How can a small helical protein cover a greasy patch while accommodating the charged side chains around it? That is the problem posed by this site on a Roadblock/LAMTOR2 domain-containing protein from Nitrososphaera. Nothing here has been assayed: all structures and effects on binding are model predictions.

Target: MLADTLLKEIMDANEHVVAALFIEDGQLTIWRGRDDVALPPENKVKDLLFQRLLINALLSAKKEYTGKLHFDLTRYDLIDMVHFGWVRAEKEVILLIIMLKSTNVLAEIEKFQTLISQWKSLSDV

Starting binder, 63 residues: QFKGFSPSASDIKRFLKANGMDDDTALIFATVYKHSKENEERERAFRAALRSQGIDLDEARAR

Predicted structure:
């Protein structure tokens, strides 16, 4: 199952989603955004990706106390950033969702988790 | 530092697993390492992240 299919489903499922980035092995594989959204310059994107890799590592490092990391939500003045991470075929995969804030973001995250699980199930076949 | 050469991401993953880190987390840190080589600021951030987990790559070199 193609990563672009997952990104399209994420974008279609929620009007608050501004952009979704699919990251494999620390590199941006593909992204989708609303029509008026552009990525920053390449070096700024690389800085963001490195920061997300580092955050994912630190949040994952205490599993004996916390269990597995399912997602993180970072809330800024202007946006929410939702991060899902997993490992597949010896590669780290990150799905980063940038969205406008909403009062029901945890319910929206549960819907994203369902879409990701369905996509993973089809991709492994 | 590993003796006599710059370690690969696989070497880092193996080292981290030997220090008690689970396979997925070790892979995630090894991915950070791979991209940290681009500049000194990133290398410092990676080493600081490992120190925060009780792992000091400089002590690994000192052997």
């Amino acid at each position: 199952m193609l990563a672009d299919t997952l990104l399209k489903e994420i974008m279609d499922a929620n009007e608050h989603v501004v952009a979704a980035l699919f990251i494999e092995d620390g590199q941006l594989t593909i992204w989708r955004g609303r029509d008026d959204v552009a990525l920053p310059p390449e070096n700024k994107v690389k800085d963001l990706l490195f920061q997300r890799l580092l955050i994912n590592a630190l949040l994952s490092a205490k599993k004996e106390y916390t269990g597995k990391l399912h997602f993180d939500l970072t809330r800024y003045d202007l946006i929410d950033m939702v991060h899902f991470g997993w490992v597949r075929a010896e590669k780290e995969v990150i799905l980063l969702i940038i969205m406008l804030k909403s009062t029901n973001v945890l319910a929206e995250i549960e819907k994203f988790q369902t879409l990701i699980s369905q996509w993973k199930s089809l991709s492994d076949v | 530092q590993f003796k006599g050469f710059s370690p690969s991401a696989s070497d880092i993953k193996r080292f981290l697993k030997a220090n008690g880190m689970d396979d997925d987390t070790a892979l995630i840190f090894a991915t950070v390492y791979k991209h940290s080589k681009e500049n000194e600021e990133r290398e410092r951030a990676f080493r600081a992240a490992l120190r925060s987990q009780g792992i000091d790559l400089d002590e690994a070199r000192a052997r």

Swaps always refer to the binder. Each variant is made from, and compared with, the best design so far, called the reference.

## Position 28

Binder Ile28 rests against target Asn56, Ala57 and Glu92. Does I28V increase binding, decrease it or leave it unchanged?

Predicted binding decreases. Valine reaches the same residues but, being a carbon smaller, probably fills the space less well.

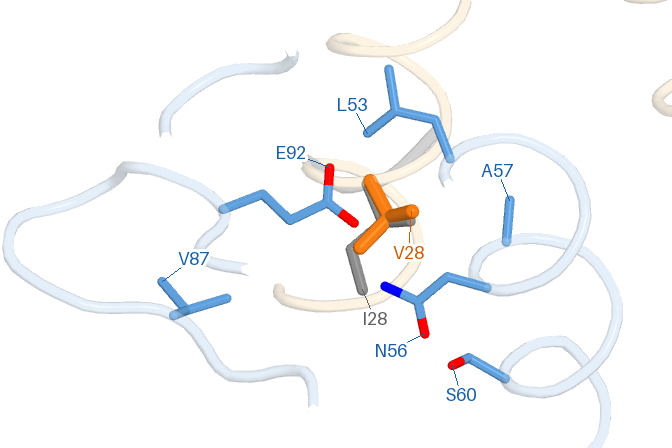
I28V, with the old side chain gray, the new one orange and target residues, including Asn56, Ala57 and Glu92, blue. Throughout, dashed lines are the polar contacts of just the one model drawn; only those that persist from model to model count as bonds in the text.

## Positions 22, 24, 42 and 49

Binder Asp22 pairs with target Lys63, Asp24 touches Val87, Arg42 engages Lys46, Asp47 and Phe50, and Ala49 meets Leu58. Hypothetically, would D22E+D24Y+R42K+A49V leave this design a stronger binder or a weaker one?

A weaker one, the model predicts. Tyr24 adds target Trp86 and Val49 adds Leu54, but Lys42 lacks arginine's hydrogen bond to the Lys46 backbone. Binder Lys13 also loses its salt bridge to target Glu90, and binder Glu38 approaches the target's like-charged Asp47. These polar costs may outweigh the added packing.

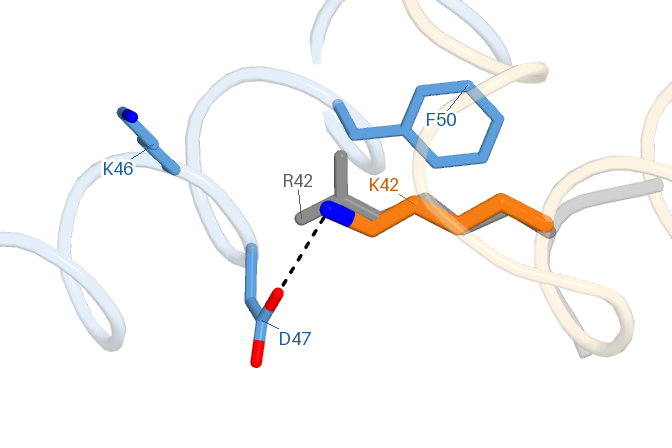
R42K beside target Lys46, Asp47 and Phe50.

## Positions 24, 28, 42 and 53

Binder Gln53 contacts target Ala61 and Lys62. Would you expect changing it with three familiar positions, in D24I+I28W+R42D+Q53D, to destabilise the complex?

Yes, severe destabilisation is predicted, and no reliable pose emerges. Tryptophan may be too bulky, and Asp42 could repel target Asp47.

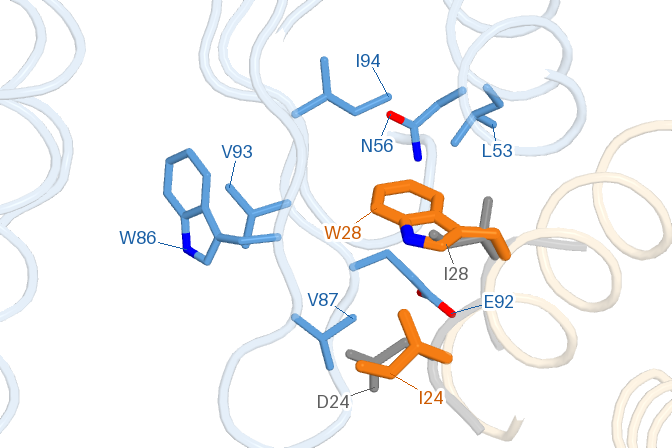
I28W and D24I near target Asn56, Trp86, Val87 and Glu92.

## Position 27

Binder Leu27, in helix 2, lies against target Val87, Glu90 and Lys91. Does L27I make the binder stick better?

Yes, predicted binding improves, and this variant becomes the reference. Isoleucine keeps the same partners, while binder Gln53 loses its hydrogen bond to target Lys62. The contacts do not explain the gain; branching nearer the backbone may simply fit better.

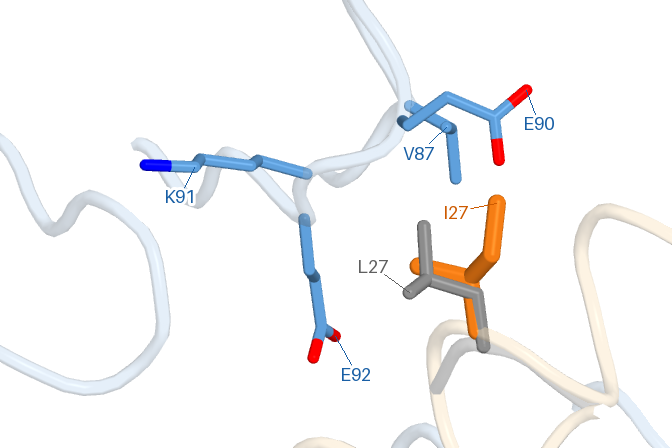
L27I beside target Val87, Glu90, Lys91 and Glu92.

## Along helix 2

Binder Phe29 covers target Ala57 and Ala61, Thr31 touches Asp25 and Leu53, and Lys34 pairs with Asp25. Binder His35 hydrogen-bonds to the Asp25 backbone and touches Gly26, Gln27 and Leu53. Would skipping F29M+T31I+K34R+H35Y mean missing a better binder?

No, predicted binding falls steeply, leaving the pose uncertain. Larger side chains may crowd the target's Asp25 loop.

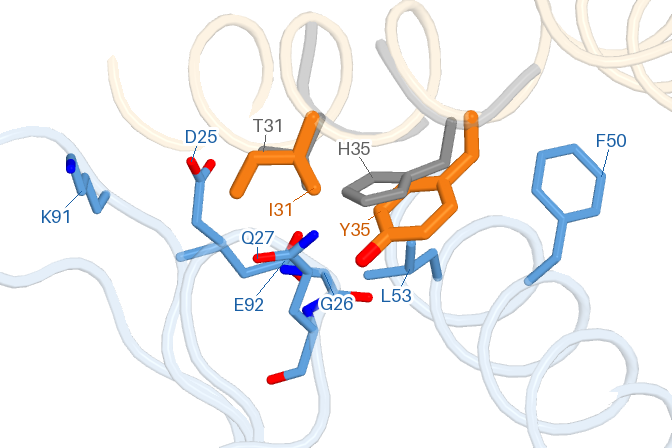
H35Y and T31I, laid onto the reference pose, near target Asp25, Gly26 and Leu53.

## Positions 22, 35, 42 and 49

Binder Asp22 and Arg42 make salt bridges, His35 binds the target's loop, and Ala49 touches target Leu58. Does D22P+H35F+R42E+A49D hold on more tightly?

Seemingly not; the modelled grip is far looser, with no dependable placement. Phenylalanine cannot supply histidine's hydrogen bond, and the new acids would face target Asp47 and the oily Leu58.

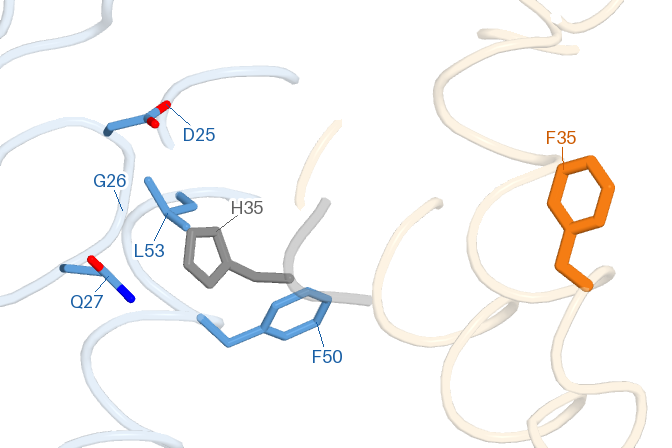
H35F, laid onto the reference pose, near target Asp25, Gly26 and Gln27.

## Across the three helices

Binder Lys13 pairs with target Glu90, Ile28 and Phe29 flank Ala57, and Arg42 pairs with Asp47. What does K13H+I28N+F29L+R42I do to binding?

Predicted binding drops sharply, and the model cannot settle on a pose. Removing positive charges and nonpolar surface together may be too costly.

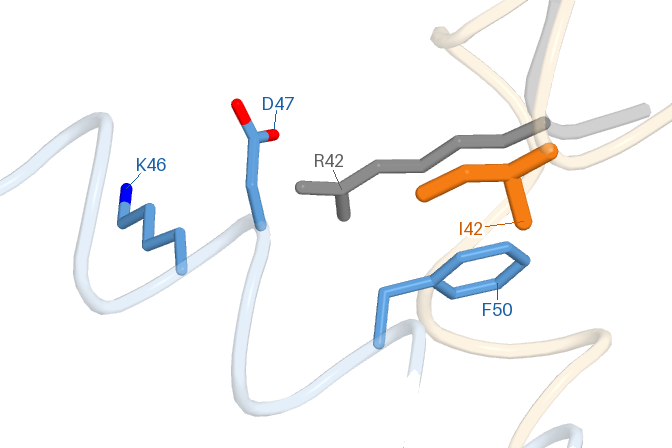
R42I, laid onto the reference pose, near target Lys46, Asp47 and Phe50.

## Position 31

Binder Thr31 nestles against target Asp25 and Leu53. Would T31S be better or worse?

Far worse, by prediction. Serine leaves both partners and hydrogen-bonds to target Glu92 instead. Threonine's methyl group apparently provides packing that this bond cannot replace.

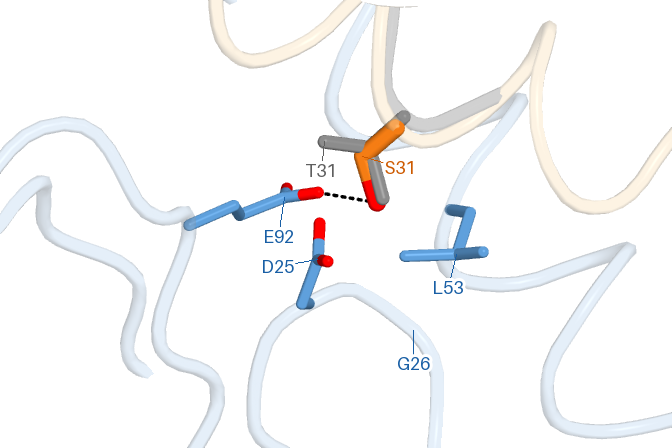
T31S among target Asp25, Leu53 and Glu92.

## Positions 19, 31, 32 and 35

Binder Asn19 has no steady partner, whereas Thr31, Val32 and His35 share target Leu53, and Val32 also meets Phe50 and Leu54. Would N19Q+T31V+V32T+H35N destabilise the complex?

Yes, greatly, according to the model, which finds no trustworthy pose. Thr32 would put a hydroxyl into the greasy patch, although its share of the loss is unknown.

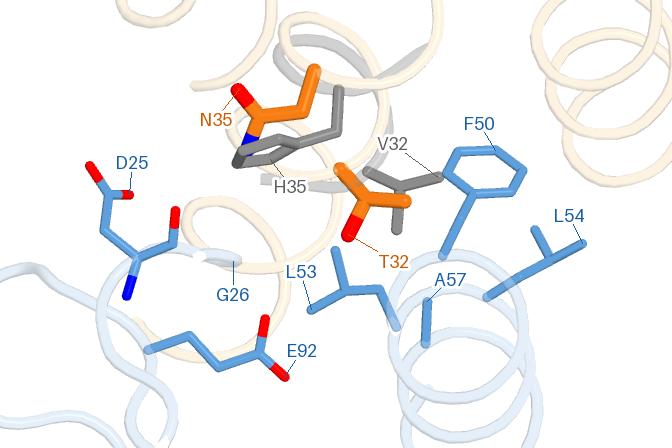
H35N and V32T, laid onto the reference pose, near target Phe50, Leu53 and Leu54.

## Positions 28, 31, 42 and 45

Binder Ala45 only grazes target Phe50 and Leu54, while Ile28, Thr31 and Arg42 hold the contacts already described. Does I28M+T31S+R42H+A45L stick better?

No, predicted binding is much weaker. Met28 reaches target Ser60, Leu45 meets Phe50, and His42 hydrogen-bonds to Asp47, but binder His35 loses its bond to the Asp25 backbone. Ser31 again turns to target Glu92 and, given its effect alone, could explain the decline.

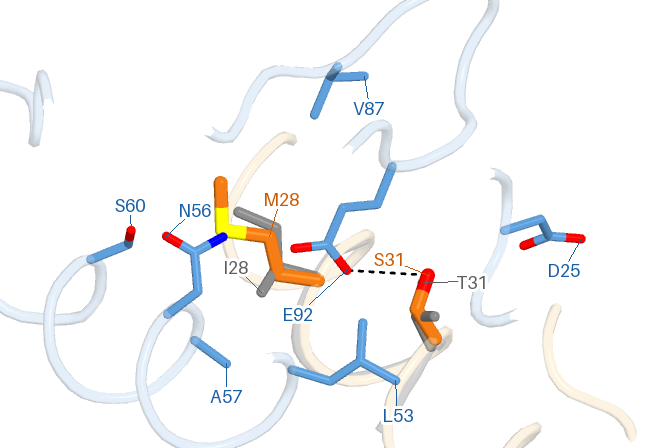
I28M and T31S near target Leu53, Ala57, Ser60 and Glu92.

## Positions 28, 42, 49 and 52

Binder Ile28 touches target Ala57 and Glu92, Arg42 engages Lys46, Asp47 and Phe50, Ala49 meets Leu58, and Ser52 merely brushes it. Would skipping I28R+R42H+A49L+S52T mean missing a better binder?

Yes, it is predicted to bind better and becomes the reference, with Ile27 retained. Arg28 lies along target Asn56 and Ala57 and forms a salt bridge with Glu92. Leu49 spans target Leu54, Ala57 and Leu58, Thr52 meets Leu58, and His42 keeps only Phe50. The new charge pair and fuller packing plausibly help, but no swap can be credited alone.

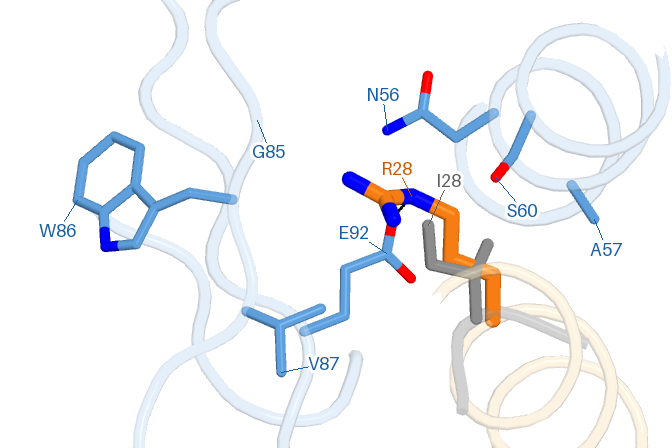
I28R near target Asn56, Ala57 and Glu92.

## Position 35

Binder His35 bonds to the target's Asp25 backbone and touches Gly26, Gln27, Phe50 and Leu53. Does H35N hold on more tightly?

Seemingly not; its predicted grip loosens. Asparagine keeps the backbone bond and adds one to target Gln27, but loses Phe50. Binder Thr25 also loses its side-chain bond to target Ser60. Hydrogen bonding alone seems not to replace the ring's packing.

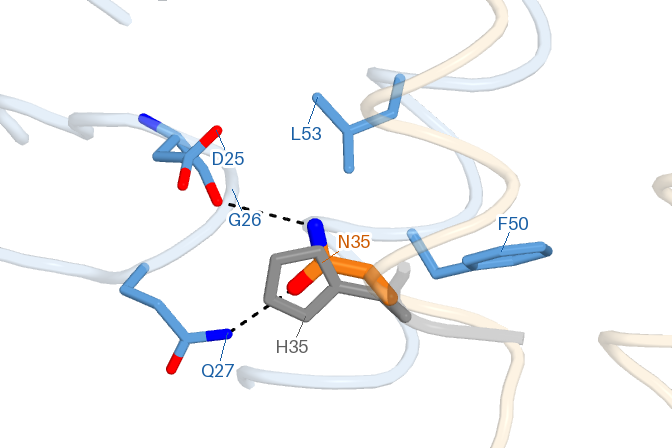
H35N among target Asp25, Gln27, Phe50 and Leu53.

## Threonine beside the loop

Binder Thr31 still touches target Asp25 and Leu53. Does T31V raise binding, lower it or leave it alone?

Predicted binding falls. Valine keeps both partners, although binder Ile27 slips from target Lys91 and binder Arg28 from Asn56. Together with the serine result, this suggests that both methyl and hydroxyl matter at this partly polar spot.

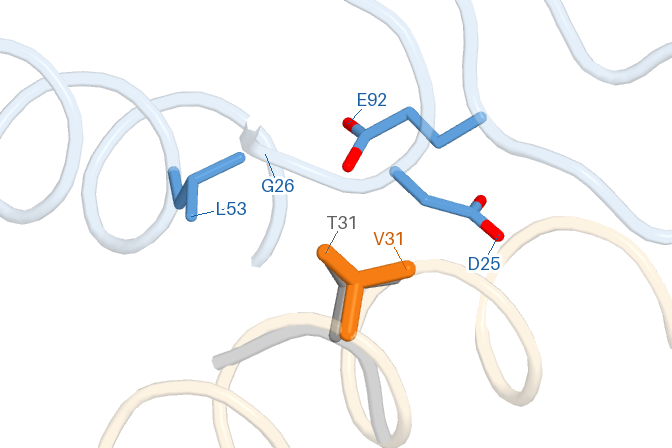
T31V beside target Asp25 and Leu53.

## Both ends of helix 2

Binder Asp24 and Ile27 share target Val87, Lys34 pairs with Asp25, and Glu38 skims Lys46. Would D24I+I27A+K34R+E38K be better or worse?

Much worse in the model, with no credible pose. Ala27 may leave a gap, and Lys38 could repel target Lys46.

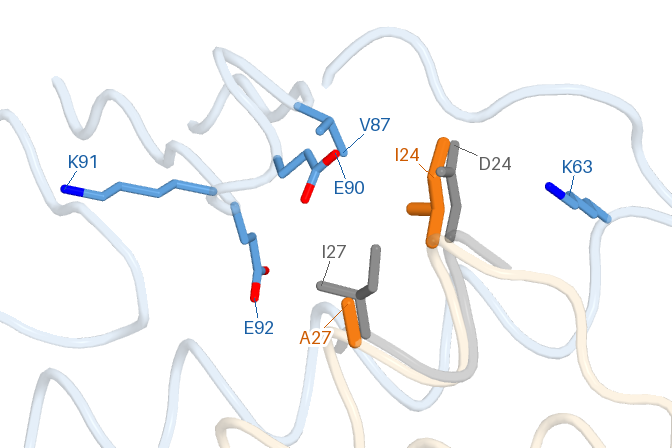
I27A and D24I near target Val87, Glu90 and Lys91.

## Positions 13, 24, 27 and 49

Binder Lys13 pairs with target Glu90, Asp24 and Ile27 touch Val87, and Leu49 covers Leu54, Ala57 and Leu58. Would K13R+D24S+I27V+L49A destabilise the complex?

Yes, it is predicted to be less stable. Arg13 and Val27 keep their partners, and Ser24 trades target Val87 for a hydrogen bond to Lys63. Ala49 retains only Leu58, and binder Ala45 loses target Phe50 and Leu54, so thinner packing under helix 3 is a likely contributor.

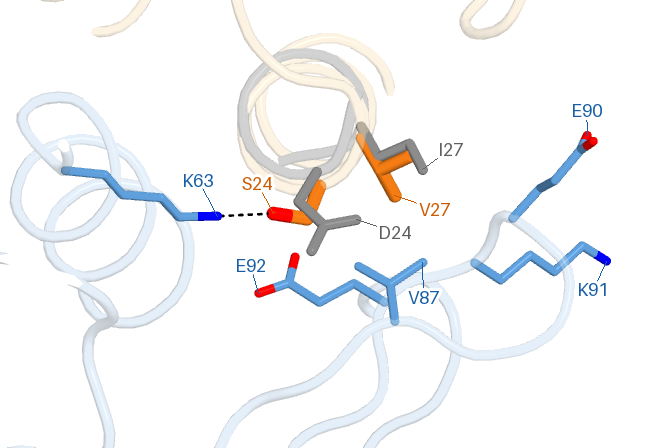
I27V and D24S near target Lys63, Val87 and Glu90.

## Positions 24, 35, 42 and 49

Binder Asp24 touches target Val87, His35 and His42 share Phe50, and Leu49 sits on the greasy patch. Does D24E+H35T+H42R+L49H stick better?

No, predicted binding is far poorer, and the pose is unresolved. Thr35 may be too short for the target's loop, and His49 too polar for its leucines.

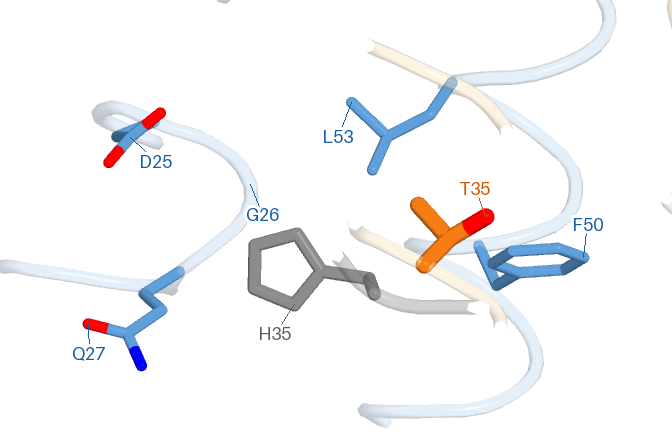
H35T, laid onto the reference pose, near target Asp25, Gly26 and Phe50.

## What this target wants

The best design carries L27I+I28R+R42H+A49L+S52T and is predicted, with a confident interface, to bind far better than the start.

Final binder: QFKGFSPSASDIKRFLKANGMDDDTAIRFATVYKHSKENEEHERAFRALLRTQGIDLDEARAR

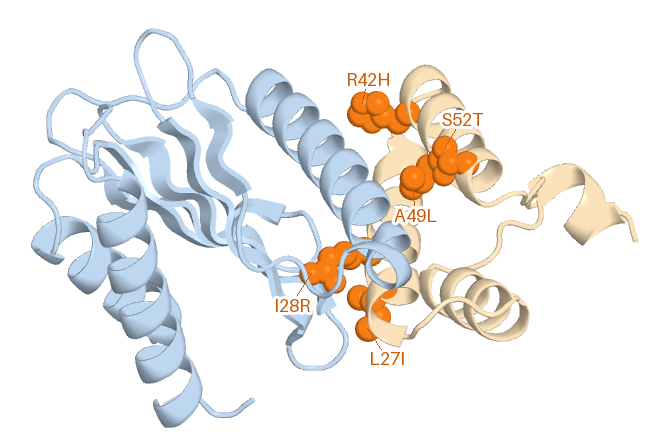
The final complex, with the target pale blue, the binder pale orange and the changed side chains as orange spheres.

The predictions favor nonpolar cover for the target's helical face from Phe50 to Ala61, supplied by binder Phe29, Val32, Ala45 and Leu49, with His42 and Thr52 at the margins. Around it, binder Lys13, Asp22, Arg28 and Lys34 complement target Glu90, Lys63, Glu92 and Asp25, respectively, while binder Thr25 hydrogen-bonds to target Ser60.

Single swaps give the firmest guidance: isoleucine over leucine at binder position 27, threonine over serine or valine at 31, and histidine over asparagine at 35. Position 28 appears to need reach, since valine does worse than isoleucine, although arginine is supported only in combination.

The predictions argue against trading close packing for an extra hydrogen bond. More tentatively, since the evidence comes from grouped swaps, they discourage acids near target Asp47, polar groups on the greasy patch, and crowding of the target's Asp25 loop.